Designing a small binder for a Methanolobus DUF4258 protein

A surface that mixes charged and oily side chains poses a chemical problem: a binder must cover the hydrophobic groups while compensating any charge it pulls out of water. The target here, a DUF4258 domain-containing protein from Methanolobus, presented such a surface to a 69-residue minibinder. All structures and binding effects below were computed, and only experiments could confirm them.

Target sequence: MGKSDLKHIQDMIIQDKFIVSDHARTRMFQRNVTTDELIKAVNNSSIIEEYPDDRPCPSVLLLGFVNNEAFHVVVADCTDHARIITVYYPAKDKWIENKIRVDDK

Starting binder: DMTVRIFEDDDERIYLVQYRGRTYSFIQDKESGRWRVYSDTGVEIPLEEFNGDLSLEEMQEIILFLINQ

Each step changed the best design so far, called the baseline, and was compared with it.

The first step was D11S + G42K. Binder Asp11 had formed salt bridges with target Arg27 and Arg31, while Gly42 grazed target Asp22. The variant came out behind in the prediction. Ser11 only hydrogen-bonded to Arg31, and binder Glu12 and Ile14 lost contact with target His23. Removing a negative charge beside arginines was a plausible cost.

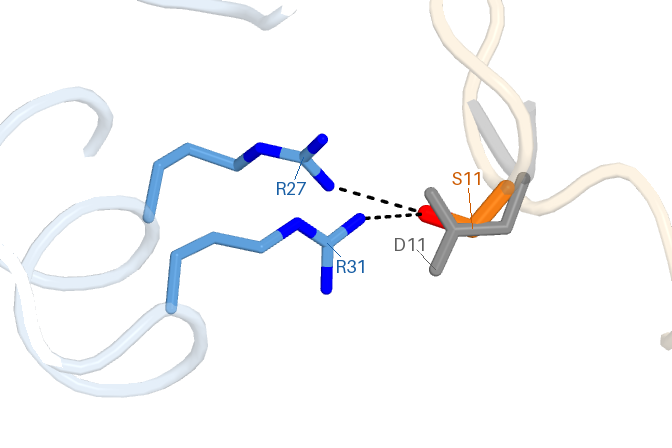
D11S near target Arg27 and Arg31, with the old side chain gray, the new one orange and target residues blue. Only one of the repeated predictions is pictured each time, with dashes for its possible hydrogen bonds; only those that persist from model to model count as bonds in the text.

In R5M + E8R, binder Arg5 had rested against target Tyr51 and paired with Asp54, and Glu8 had paired with target Lys94. This was predicted to weaken binding greatly. No reliable pose emerged, though both changes removed a complementary charge, a possible cause.

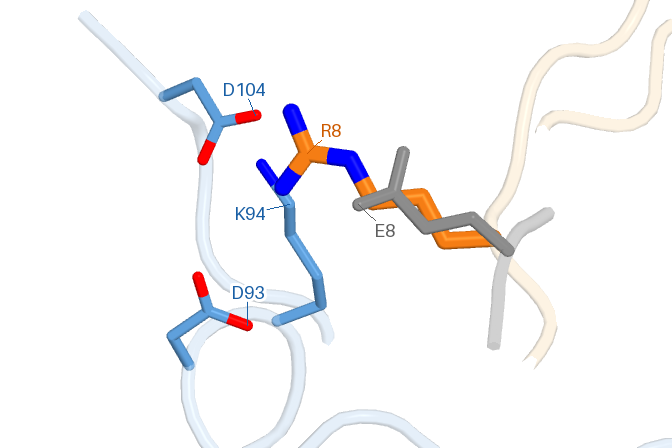
E8R laid onto the earlier design's pose, with target Asp93, Lys94 and Asp104.

Next came T23S + L47I. Binder Thr23 had hydrogen-bonded to the backbone of target Arg55; Leu47 had no lasting contact. The variant was expected to be a stronger binder and became the baseline. Ser23 kept the bond, binder Asp40 settled against target Pro56, and binder Gly42 and Glu44 gained backbone hydrogen bonds with target Asp22. The benefit may have been indirect, through that loop.

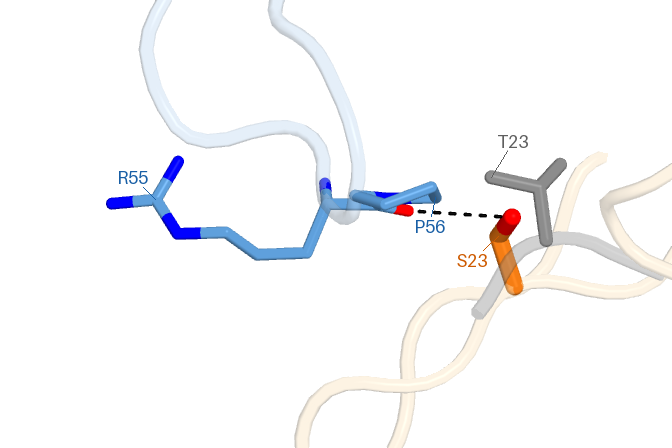
T23S beside target Arg55 and Pro56.

E8M + D9E + E44D altered the binder's Glu8, paired with target Lys94; Asp9, touching target Arg27, Arg31 and Tyr88; and Glu44, bonded to target Asp22. It came out far behind in the prediction, without a dependable pose. Lost charge at position 8 or altered reach at the others could have been responsible.

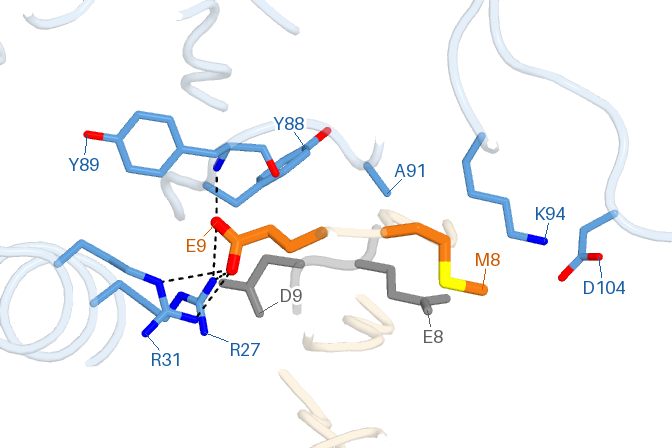
D9E and E8M with target residues including Arg27, Arg31, Tyr88 and Lys94.

In I6L + E49K, binder Ile6 had a backbone hydrogen bond to target Arg101, and Glu49 had no regular partner. Predicted binding was about unchanged, so the baseline stayed. Leu6 kept the bond, as suits an interaction made through the main chain.

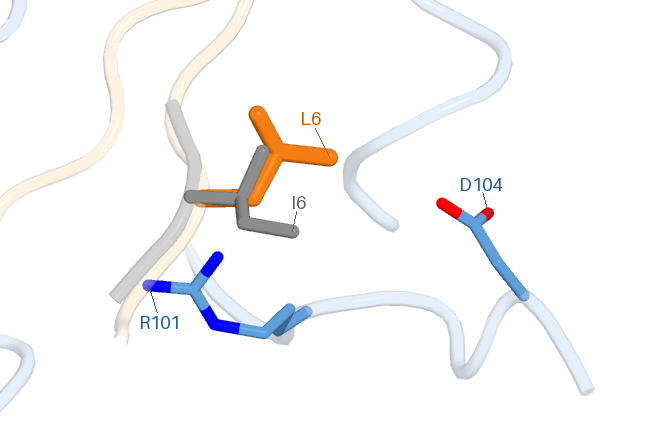
I6L near target Arg101 and Asp104.

Q18H + E44K replaced binder Gln18, which lay against target Asp54 and hydrogen-bonded to the Arg55 backbone, and Glu44, bonded to target Asp22. A much weaker binder was expected. His18 retained the hydrogen bond but not the packing, Lys44 disengaged, and contacts with target Leu61 and Pro56 vanished. The rigid ring may have fitted poorly.

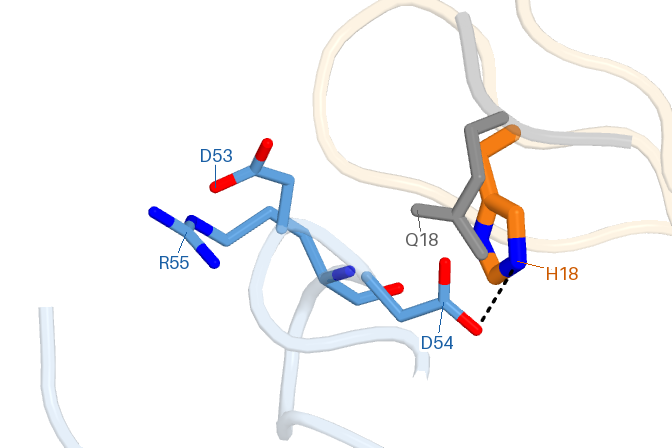
Q18H beside target Asp53, Asp54 and Arg55.

Q18E + Y38F changed the same glutamine along with binder Tyr38, which leaned on target Asp22 and His23. The pair was predicted to weaken binding. Phe38 preserved its contacts, but Glu18 lost the hydrogen bond and brought negative charge close to target Asp54. Unlike an amide, a carboxylate cannot donate a hydrogen bond, which probably mattered.

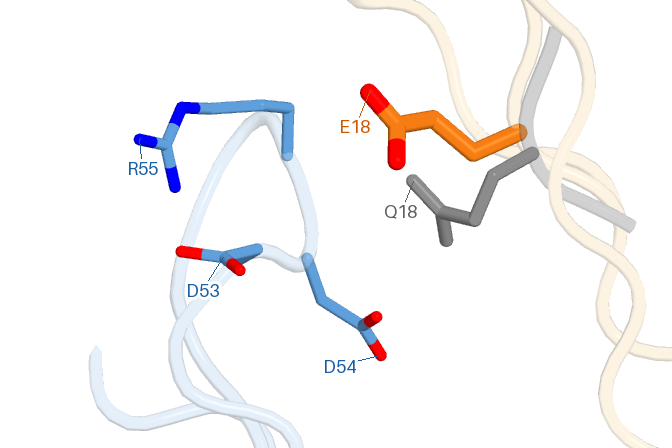
Q18E with target Asp53, Asp54 and Arg55.

Before R5K + D40Q + G42N, binder Arg5 touched target Tyr51 and Asp54, Asp40 touched Pro56, and Gly42 shared a backbone hydrogen bond with Asp22. The prediction put this variant behind. Lys5 preserved its contacts and Gln40 shifted to target Arg83 and Ile85, but the loop released Asp22, perhaps because it needed glycine's flexibility.

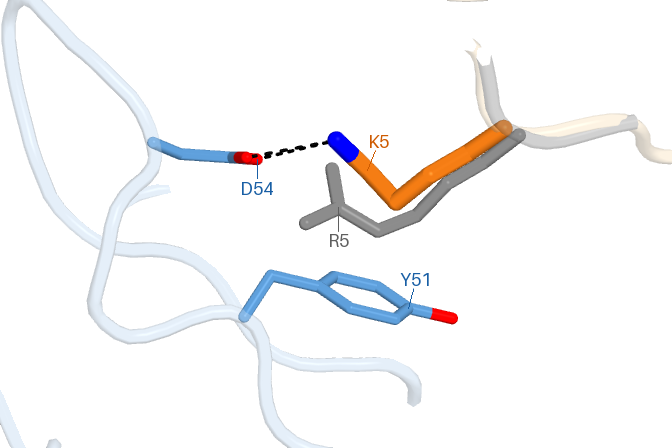
R5K beside target Tyr51 and Asp54.

I6L + L16Y + T41K followed. Binder Ile6 had bonded to target Arg101, Leu16 had nestled against Val74 and Ile85, and Thr41 had brushed Arg83. The combination was predicted to strengthen binding and became the baseline. Leu6 kept its bond, Tyr16 lay on Ile85, and Lys41 made a backbone hydrogen bond to Arg83. Binder Ile14 reached target Thr86 and Ser23 gained a backbone bond with Arg55, although Glu44 released Asp22. Since I6L had appeared in a neutral step, the other changes were likelier contributors.

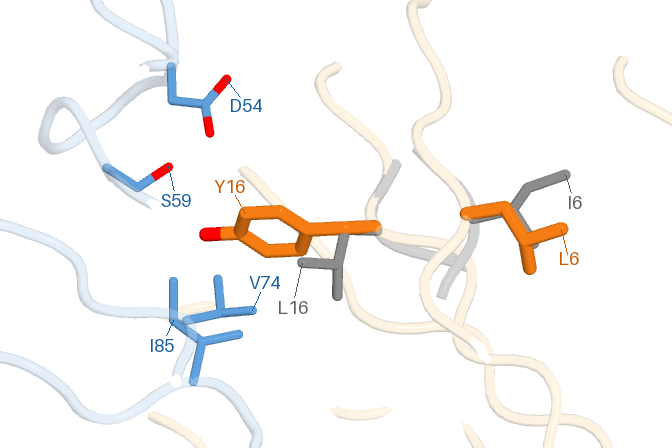
L16Y and I6L with target Asp54, Ser59, Val74 and Ile85.

In L6E + E8D + Q18I, binder Leu6 had bonded to target Arg101, Glu8 now only skimmed Lys94 and its neighbors, and Gln18 held Asp54 and Arg55. The result fell far behind in the prediction. Glu6 kept its bond and Asp8 formed a salt bridge with Lys94, but Ile18 could only pack. Losing its hydrogen bond may have outweighed the added ion pair.

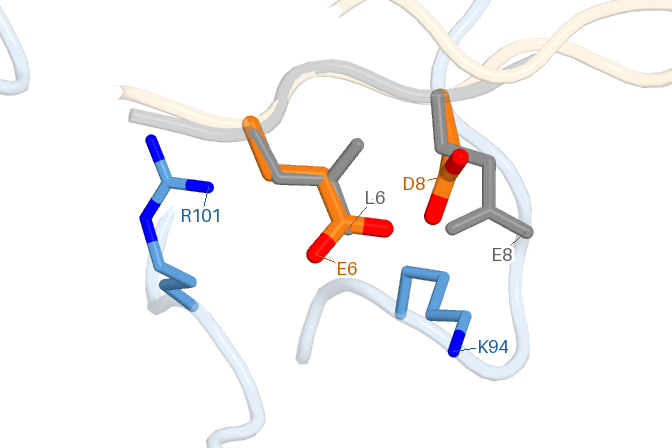
E8D and L6E near target Lys94 and Arg101.

Q18E + R22K + I67A revisited binder Gln18, alongside Arg22, which lightly touched target Arg55 and Pro56, and helical Ile67, which had no stable contact. Binding was predicted to weaken sharply. Glu18 again lacked the hydrogen bond, and binder Ser23, Asp40 and Lys41 also lost contacts. The smaller Ala67 might additionally have loosened the binder's fold.

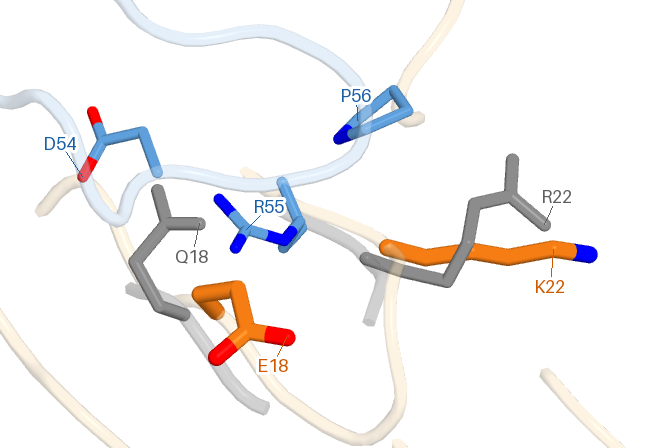
Q18E and R22K with target Asp54, Arg55 and Pro56.

For I14T + R22F + D40L, binder Ile14 had sat against target His23 and Thr86, Arg22 near Arg55, and Asp40 against Pro56. The variant was expected to be a weaker binder. Leu40 added contact with target Arg83, but binder Lys41 lost its bond there, and Thr14 scarcely reached its partners. A smaller, more polar side chain probably filled that space less well.

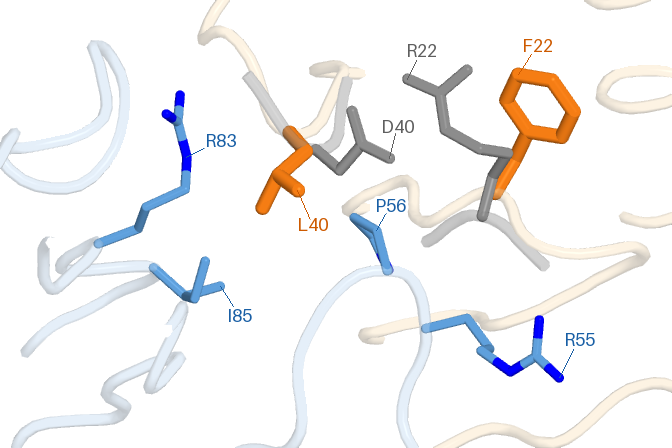
D40L and R22F with target Arg55, Pro56, Arg83 and Ile85.

R5T + Y16L replaced binder Arg5, on target Tyr51 and Asp54, and Tyr16, on target Ile85. It came out behind in the prediction. Both new residues still packed, but Thr5 could not form the salt bridge to Asp54, a likely part of the cost.

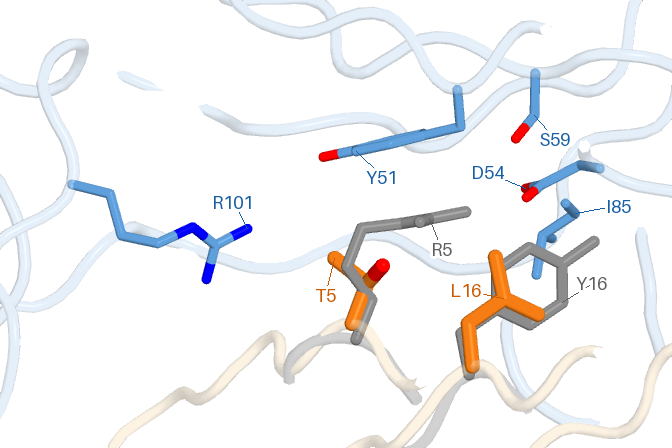
R5T and Y16L with target residues including Tyr51, Asp54 and Ile85.

Q18P + D40R + K41Q changed binder residues that had engaged target Asp54 and Arg55, Pro56, and Arg83, respectively. It was expected to be a far weaker binder. Pro18 lost contact, Arg40 placed positive charge near Arg83, Gln41 hardly touched it, and more distant contacts broke. Both repulsion and proline's disruption of a strand were plausible causes.

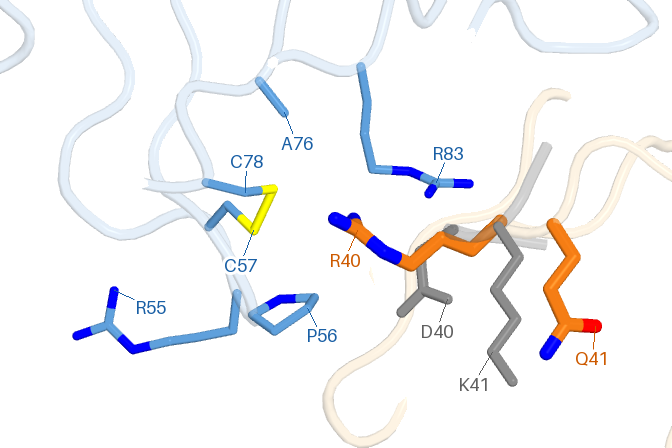
D40R and K41Q with target residues including Arg55, Pro56 and Arg83.

In Y24F + S25T + M59V, binder Ser25 had just grazed target Ile85, while Tyr24 and Met59 had no persistent contact. The variant came out ahead in the prediction and became the baseline. The new residues added no contacts themselves; binder Asp10 gained a salt bridge with target Arg31, and Ser23 lost its extra backbone bond. The contacts did not explain how these changes helped.

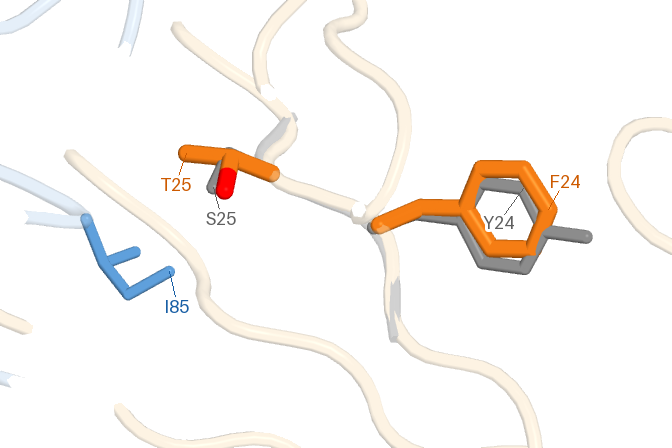
S25T and Y24F with target Ile85.

Y16L + V43L + L64E altered binder Tyr16, on target Ile85; Val43, marginally touching target Asp22; and helical Leu64, which had no steady partner. These changes were predicted to weaken binding. Leu16 still met Ile85, but the bridge from binder Asp10 to target Arg31 disappeared. Either the lost aromatic ring or the new charge in the helix could have contributed.

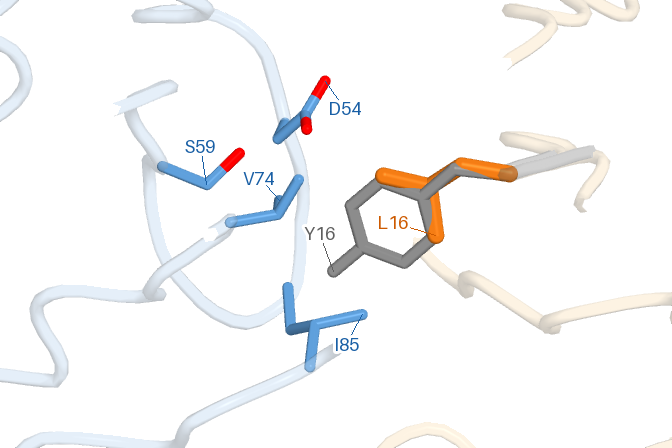
Y16L with target Asp54, Ser59, Val74 and Ile85.

The best design carried I6L + L16Y + T23S + Y24F + S25T + T41K + L47I + M59V. It was expected to be a much stronger binder than the start, and its interface was modelled with confidence.

Final binder: DMTVRLFEDDDERIYYVQYRGRSFTFIQDKESGRWRVYSDKGVEIPIEEFNGDLSLEEVQEIILFLINQ

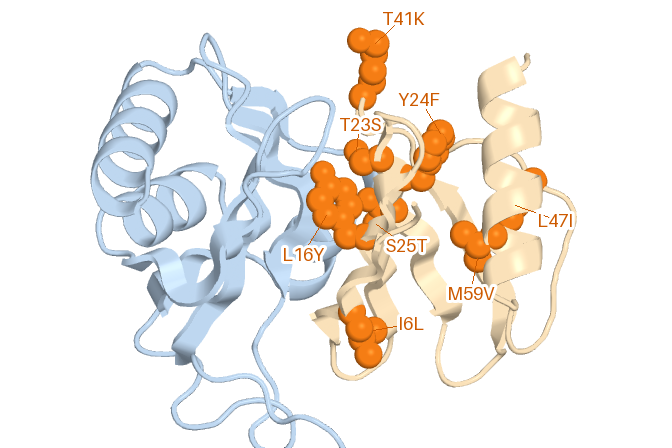
The final complex, with the target pale blue, the binder pale orange and side chains differing from the start as orange spheres.

Because changes came in groups, the lessons remained inferences. The predictions favored an acidic binder stretch, Asp9 through Glu12, facing target Arg27 and Arg31, with an acid at position 8 for target Lys94 and a positive side chain at position 5 for target Asp54. They favored hydrophobic cover from binder Phe7, never varied, on target Tyr51, Leu61, Val74 and Tyr88, from Ile14 on His23 and Thr86, and from Tyr16 on Ile85. Binder Gln18 and Ser23 supplied hydrogen bonds to the target's Arg55 backbone, while binder positions 6, 41 and 42 made backbone bonds with target Arg101, Arg83 and Asp22.

The predictions argued against replacing binder Gln18, since every variant that did so came out behind, and against giving up Gly42, shrinking Ile14, removing paired charges, or placing like charges beside target Asp54 or Arg83.